# Fitting a Three-Helix Minibinder to a DUF6285 Domain

The target is a DUF6285 domain-containing protein from Pseudomonadota, and the binder is a minibinder of 72 residues.

Target sequence: MLGEPTAKQLVEATAGFLEKVAIPQLEGHAAFHARVAANVLAIVARELELGPAAADAEAERLAQLLGGDGPLDAQRRDLCARLTKGEMTLETPGLADHLLATAIDRVRIEQPNYGSFKRL

Starting binder sequence: DSDEELIIILLIEFDYILDYFRSDGKEIDEEEFNRLEKVLVSLFKKYSGGHDPRSEKKFRKELRERWEKYLA

The two are predicted to dock like this:
């Protein structure tokens, strides 16, 4: 029944302390930096929640686009190289969808308040 | 608006591409930049909902500024 706290739970508890207890008692530069810290922790929490599924989906798309298998970071580098060499364009099936999906996933984790992404 | 959001999304994608080259100690020359720019502008045009041609010009300007900063 009882589990140990996950990394996400620990991060959320720490951010909650900053937001609900520390920040209301701070002023000026201390309050500003505490808000930055809380925002950074929220990014980490979203990375922990959303990152694995996003990475799995990215890897699946890259395998189909590049015709291969390998560490995700190597596949990302291969795609970047092909783009700058002109070996892929939006006529390449799946490339447009991949680039957009990857960019949206990064925004959802890093900057979800950056406007609305509901249409995408 | 939606074009502004799309520009931001695609600029983030561009920054990640630049970071991969930077981590390898490699530069992107102007021909390589132009090819990458063409892909990203095509992607912008594919998903743009706007009727303002200045949005594409703004996106091209932002891409070039970031590439030039990357070289510095």
């Amino acid at each position: 029944m009882l589990g140990e706290p996950t990394a996400k739970q620990l991060v959320e508890a720490t951010a909650g302390f900053l937001e609900k207890v520390a920040i209301p008692q701070l002023e000026g530069h201390a309050a500003f930096h505490a808000r930055v810290a809380a925002n950074v922790l929220a990014i980490v929490a979203r990375e922990l929640e959303l990152g694995p599924a996003a990475a799995d989906a990215e890897a699946e798309r890259l395998a189909q686009l590049l015709g291969g298998d390998g560490p995700l970071d190597a596949q990302r580098r291969d795609l970047c190289a092909r783009l700058t060499k002109g070996e892929m364009t939006l006529e390449t099936p799946g490339l447009a969808d991949h680039l957009l999906a990857t960019a949206i996933d990064r925004v959802r984790i890093e900057q979800p308040n950056y406007g609305s992404f509901k249409r995408l | 608006d939606s074009d502004e959001e799309l520009i931001i999304i695609l600029l983030i994608e561009f920054d990640y591409i630049l970071d991969y080259f930077r981590s390898d100690g490699k530069e992107i020359d102007e021909e390589e930049f132009n090819r990458l720019e063409k892909v990203l502008v095509s992607l912008f045009k594919k998903y743009s909902g706007g009727h303002d041609p200045r949005s594409e010009k703004k996106f091209r300007k932002e891409l070039r500024e970031r590439w030039e900063k990357y070289l510095a």

All structures and outcomes here are computed, not measured, and any of them could be wrong.

## The site on the target

The target offers a mostly helical surface. C80, L83, T84, L99, L100, A103 and V107 lie in its helices, with R76, R77 and R106 adding positive charge. Loops supply G86, L90, Q111, Y114 and S116.

Two binder helices cover this surface. On helix 1, I8 rests against the target's Y114, I9 against A103 and V107, and E13 forms a salt bridge with R106. Further along, Y20 reaches R76, R77 and C80. On helix 2, E32, R35 and L36 meet T84, while L43 sits among L90, A96 and L99. The starting design is the first current lead, and each variant is compared with the lead of its moment.

## Helix 2 beside T84

What happens when three neighbors on binder helix 2 change together: E32V, R35N and L36N?

The variant ranks far lower, and the current lead stays. In the lead, E32 touches the target's T84, R35 hydrogen-bonds to the backbone of T84 and also covers K85, and L36 lies against L83 and T84. With the changes, the model no longer settles on a trustworthy placement, so there are no new contacts to compare. L36N puts a polar side chain where a nonpolar one met L83, which may contribute, but the three changes cannot be separated.

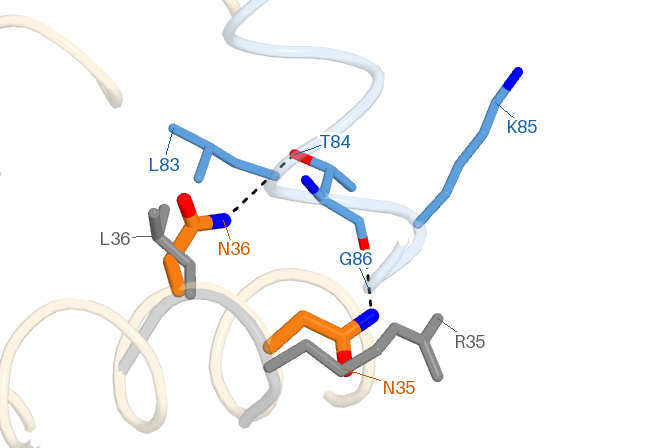
Close-up of R35N and L36N near the target's L83, T84, K85 and G86, with old side chains gray, new ones orange and target residues blue. Dashes in these pictures mark polar contacts in a single prediction; the text counts only contacts that most of the models share.

Now take gentler substitutions: L6V on helix 1, with L36V and K46L on helix 2. Does the binder gain or lose?

It ranks lower, so the current lead is kept. V36 still meets the target's L83 and T84, just as L36 does. V6 loses a glancing contact with L100, and L46 only grazes A96, where K46 has a firmer hold. Elsewhere the model adds contacts, from I12 to R106, E13 to L99 and R35 to G86. These mixed shifts don't clearly explain the lower rank, and no single change can be blamed.

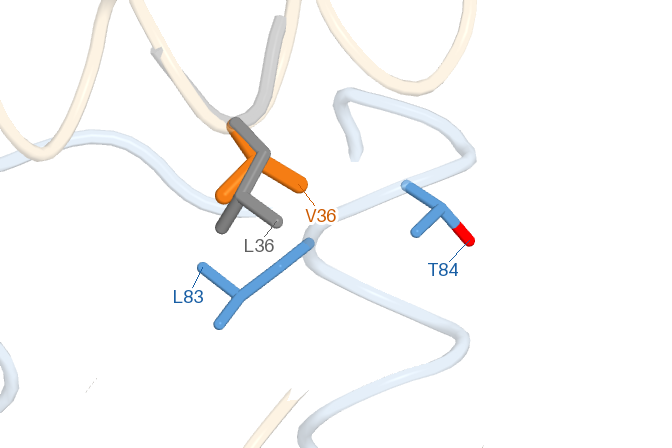
Close-up of L36V beside the target's L83 and T84.

## Helix 1 from A103 to Y114

Three isoleucines on helix 1 change at once: I8H, I9L and I12V. How does the variant compare?

It ranks higher and becomes the current lead, so all three changes carry forward. H8 keeps the contact with the target's Y114 and adds a hydrogen bond to Q111. L9 stays on A103 but exchanges V107 for I104, while V12 turns a loose brush with R106 and V107 into firmer contact. On helix 2, K46 lets go of A96 and Y47 loses its hydrogen bond to D97. Histidine's polar ring can make a hydrogen bond that isoleucine's side chain cannot, a plausible part of the gain, though the changes are untested separately.

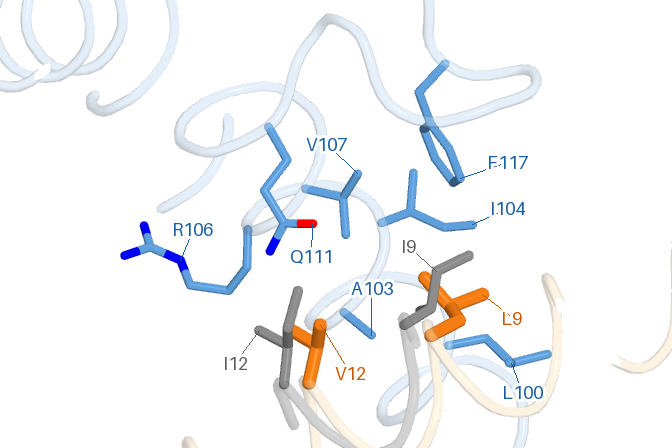
Close-up of I9L and I12V among the target's L100, A103, I104, R106, V107, Q111 and F117.

Next, two leucines shrink to alanine while a glutamate loses its charge: L9A, E32T and L36A. Can the interface absorb this?

Apparently not: the variant ranks far lower, and the current lead remains. There, L9 covers the target's A103 and I104, and both E32 and L36 touch T84, with L36 also against L83. After the changes, no dependable arrangement emerges from the model. Alanine is much smaller than leucine, so losing nonpolar bulk at two contact points may matter. The E32T change is part of the same result, however, and its share is unknown.

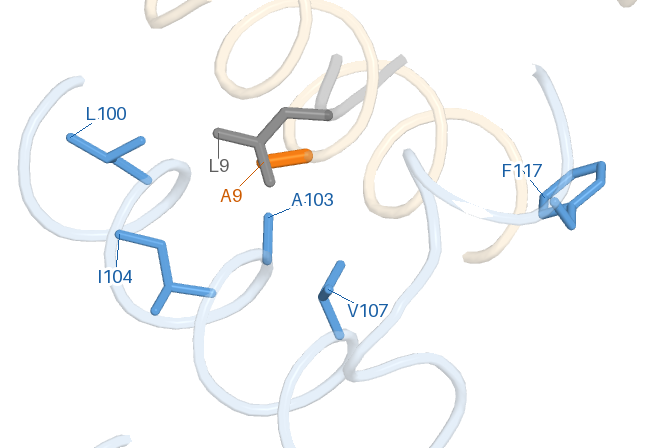
Close-up of L9A near the target's L100, A103, I104, V107 and F117.

## Helix 3, and helix 2 again

Does S55K, a new positive charge on helix 3, alter the prediction?

The variant ranks about level with the current lead, which stays in place. Neither S55 nor K55 makes a steady contact with the target. The one listed difference is remote: Y20 on helix 1 no longer rests against C80. A side chain that does not meet the target has little direct chemistry to offer it, which fits the flat result.

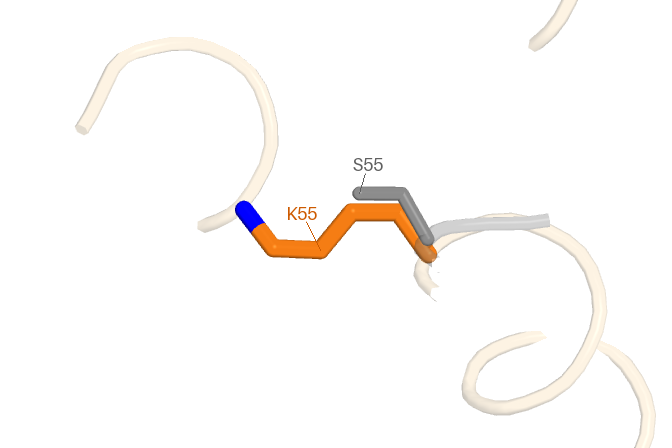
Close-up of S55K, with no target residue close enough to be drawn.

Back on helix 2, what do E32L, R35L and K46G do in combination?

They are expected to hurt badly, and the variant is not carried forward. In the current lead, E32 touches the target's T84. R35 hydrogen-bonds to T84's backbone and covers T84, K85 and G86, while K46 only skims A96. The changed binder has no reliably modelled position on the target. Leucine's side chain cannot form the hydrogen bond that R35 makes, a possible contributor, but the variant does not isolate it from the other two changes.

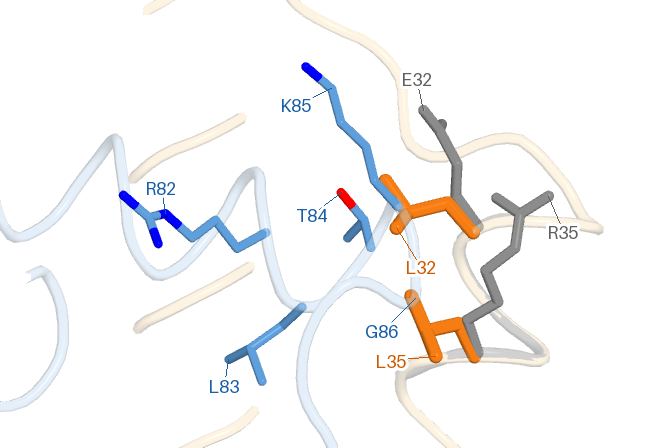
Close-up of R35L and E32L laid onto the earlier design's pose, with the target's R82, L83, T84, K85 and G86.

## Around L90, A96, L99 and L100

What if helix 2 receives S42I and L43W while helix 1 takes L10I?

The variant ranks far lower, leaving the current lead unchanged. W43 keeps the target's L90, L99 and L100 but loses A96, and I42 still meets L90 as S42 does. I10 gives up a marginal contact with L100. Other contacts appear: V39 reaches L90, Y47 reaches A96, and E13 hydrogen-bonds to the backbone of A103 while leaving L99. So much contact survives that the list does not explain so large a drop, nor does it single out the tryptophan.

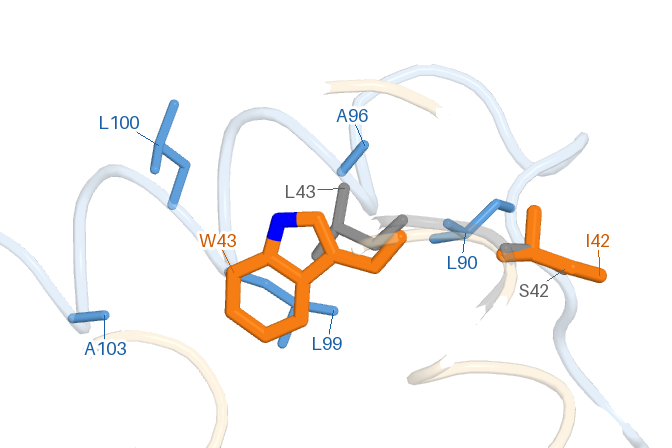
Close-up of L43W and S42I near the target's L90, A96, L99, L100 and A103.

The same position can be examined alone. What does L43D do?

This single change is expected to hurt severely, and L43 stays in the current lead. L43 touches the target's L90, A96, L99 and L100, all nonpolar. With D43, the model finds no credible docked arrangement. Aspartate would bring a negative charge to this nonpolar patch, a likely reason for the loss. Here, at least, the outcome belongs to one change.

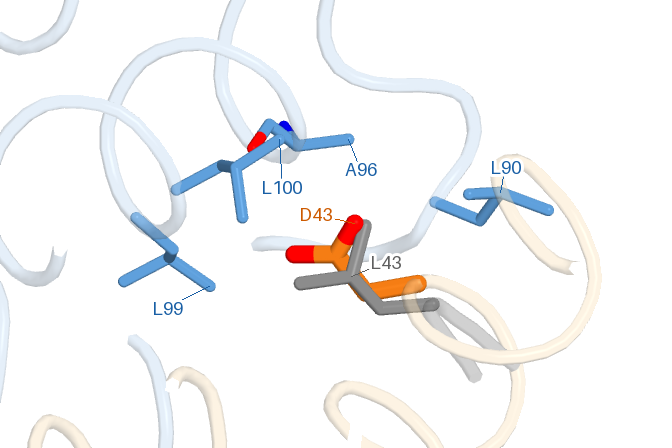
Close-up of L43D facing the target's L90, A96, L99 and L100.

## The R76 and R77 end of helix 1

Can a smaller, nonpolar residue take the place of a tyrosine: Y20V?

Yes, by this prediction: the variant ranks higher and becomes the current lead, carrying V20 forward. Y20 hydrogen-bonds to the target's D73 and R76 and lies against R76, R77 and C80. V20 gives up both hydrogen bonds yet keeps all three of those surface contacts. Nearby, S23 loses its hydrogen bond to R77, while V12 gains A103 and E13 gains a hydrogen bond to A103's backbone. Perhaps a compact nonpolar side chain is enough here, though the hydrogen bonds lost and gained leave the cause uncertain.

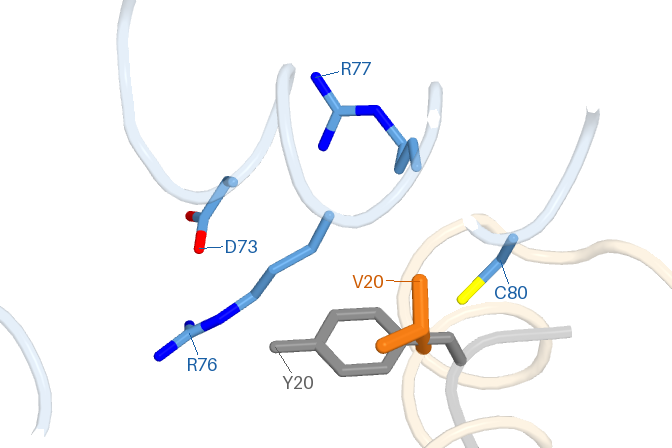
Close-up of Y20V beside the target's D73, R76, R77 and C80.

## R35 and its neighbors

R35N has already appeared in company. What does it do alone?

It ranks about the same, so the current lead keeps R35. N35 retains the side-chain hydrogen bond to the backbone of the target's T84. It still touches T84, but trades K85 for G86. Both residues are polar and able to hydrogen-bond, which may be why the exchange is tolerated. It also makes R35N an unlikely sole cause of the earlier collapse with E32V and L36N.

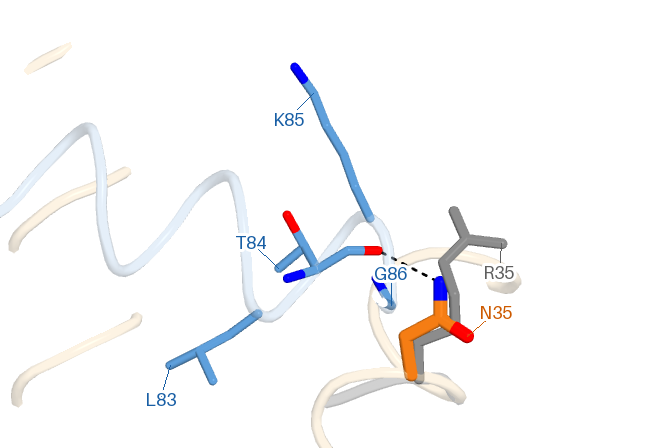
Close-up of R35N near the target's L83, T84, K85 and G86.

Suppose instead that position 35 becomes nonpolar, alongside two helix 1 changes: L9I, I17H and R35L. What then?

The variant ranks far lower and is set aside. L35 touches the target's T84, K85 and G86 but lacks the hydrogen bond to T84's backbone. I9 has only faint contact with L100 and A103, losing I104, whereas H17 still meets C80. E5 also loses a hydrogen bond to S116, and K46 picks up A96. The missing bond at position 35 and the weaker hold at position 9 both fit the drop, but their shares cannot be told apart.

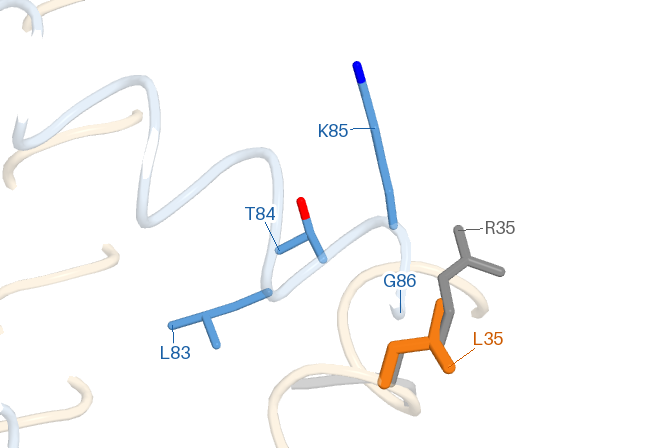
Close-up of R35L beside the target's L83, T84, K85 and G86.

## The Y114 to F117 loop

At the start of helix 1, how does E5L fare?

It is predicted to make little difference, and E5 remains in the current lead. E5 touches the target's Y114 and hydrogen-bonds to S116, including its backbone. L5 loses those hydrogen bonds but keeps Y114 and adds contact with S116 and F117. The extra nonpolar contact may roughly offset the polar loss.

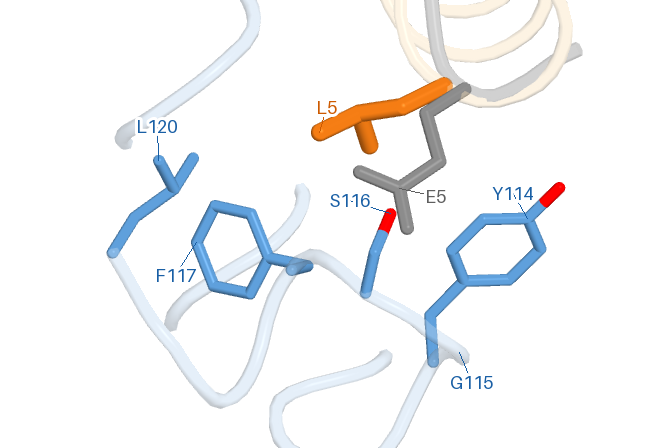
Close-up of E5L near the target's Y114, G115, S116, F117 and L120.

## Position 43 and its surroundings

Can an aromatic ring serve at position 43 by itself, as L43F?

The variant holds level with the current lead, which is retained. F43 still covers the target's L90, A96 and L99 but loses L100, and Y47 loses L100 as well. K46 gains contact with L90. Phenylalanine is nonpolar like leucine, so it plausibly suits the same patch.

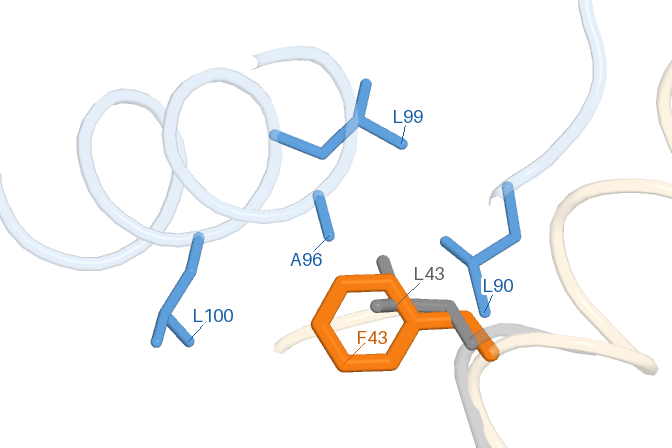
Close-up of L43F among the target's L90, A96, L99 and L100.

What about L43I, joined by H8W and V20M on helix 1?

Together they rank lower, and the current lead stands. I43 keeps only A96 of the four target residues L43 touches. W8 gains V107 and rests on Q111 and Y114, but the hydrogen bond to Q111 is gone. M20 retains R76, R77 and C80. Further losses include E5's contact with Y114, E13's hydrogen bond to A103's backbone and Y16's to E58; L10, K46 and Y47 gain contacts with L100, L90 and D97. Reduced nonpolar contact at position 43 may contribute, but it is not isolated.

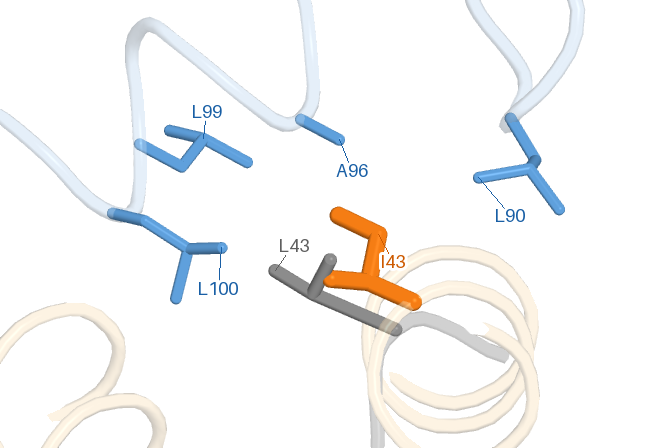
Close-up of L43I near the target's L90, A96, L99 and L100.

## Position 32, then the middle of helix 1

Position 32 has so far changed only in groups. What does E32F do alone?

It ranks far lower, and E32 is kept. F32 still touches the target's T84, so the direct contact survives. Its neighbors fare worse: L36 loses both L83 and T84, and V39 loses L83. Phenylalanine's larger ring may crowd them away from the target.

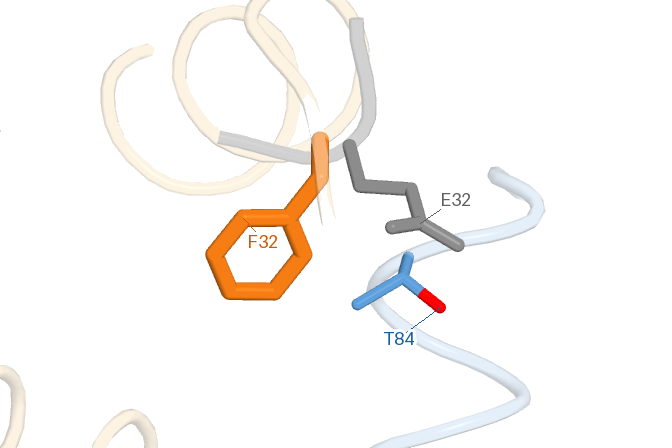
Close-up of E32F beside the target's T84.

Finally for helix 1, what follows from L9K, E13A and I17V?

The variant ranks about the same, so the current lead is unchanged. K9 keeps the target's I104 but loses A103. A13 merely skims L99 and A103, without E13's hydrogen bond or its contact with T102, while V17 still meets C80. Y16 loses a hydrogen bond to R76, and L43 loses L99 and L100. In return, D19 forms a salt bridge with R106 and K46 touches L90. That new pairing of opposite charges may help balance the losses.

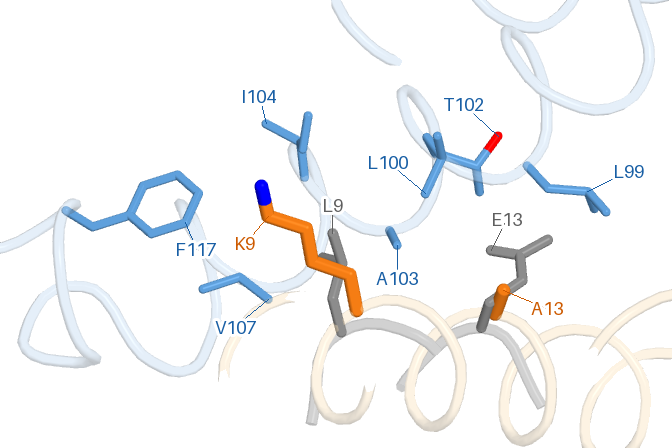
Close-up of L9K and E13A near the target's L99, L100, T102, A103, I104, V107 and F117.

## The overall best design

The best design is the lead carrying I8H, I9L, I12V and Y20V. It ranks higher than the starting design, and its interface is modelled with confidence.

Final binder sequence: DSDEELIHLLLVEFDYILDVFRSDGKEIDEEEFNRLEKVLVSLFKKYSGGHDPRSEKKFRKELRERWEKYLA

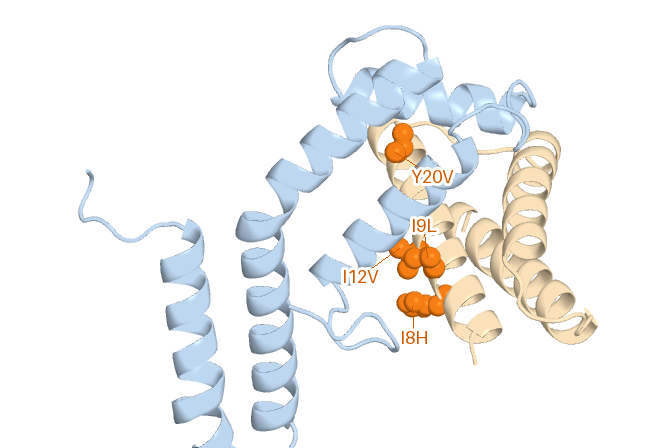
The whole final complex, with the target pale blue, the binder pale orange and the side chains that differ from the start shown as orange spheres.

## What this target wants from a binder

The predictions favor a nonpolar side chain at binder position 43, facing the target's L90, A96, L99 and L100. Leucine and phenylalanine rank alike there, while aspartate alone is ruinous. Tryptophan and isoleucine appear only in lower-ranking groups, so their own effects remain open.

Beside T84, they favor keeping E32: phenylalanine alone does great harm, and every grouped replacement also ranks far lower. At position 35 they favor a polar side chain that can hydrogen-bond to T84's backbone, whether arginine or asparagine. Leucine there occurs twice, both times in far weaker variants with other changes. L36 is best left nonpolar and large enough to meet L83 and T84. Valine preserves those contacts, but its group still ranks lower, and no variant tests position 36 alone.

On helix 1, H8, L9 and V12 are favored as a set against Q111, Y114, A103, I104, R106 and V107. L9 is not strictly required, since lysine is tolerated in one combination. V20 is favored over tyrosine near R76, R77 and C80, a reminder that more hydrogen bonds need not mean a better rank. Position 5 accepts either glutamate or leucine, and position 55, away from the target, appears permissive.

What the predictions advise against most clearly is a negative charge at position 43 and a bulky aromatic ring at position 32. They also urge caution about changing several contact residues of helix 2 at once.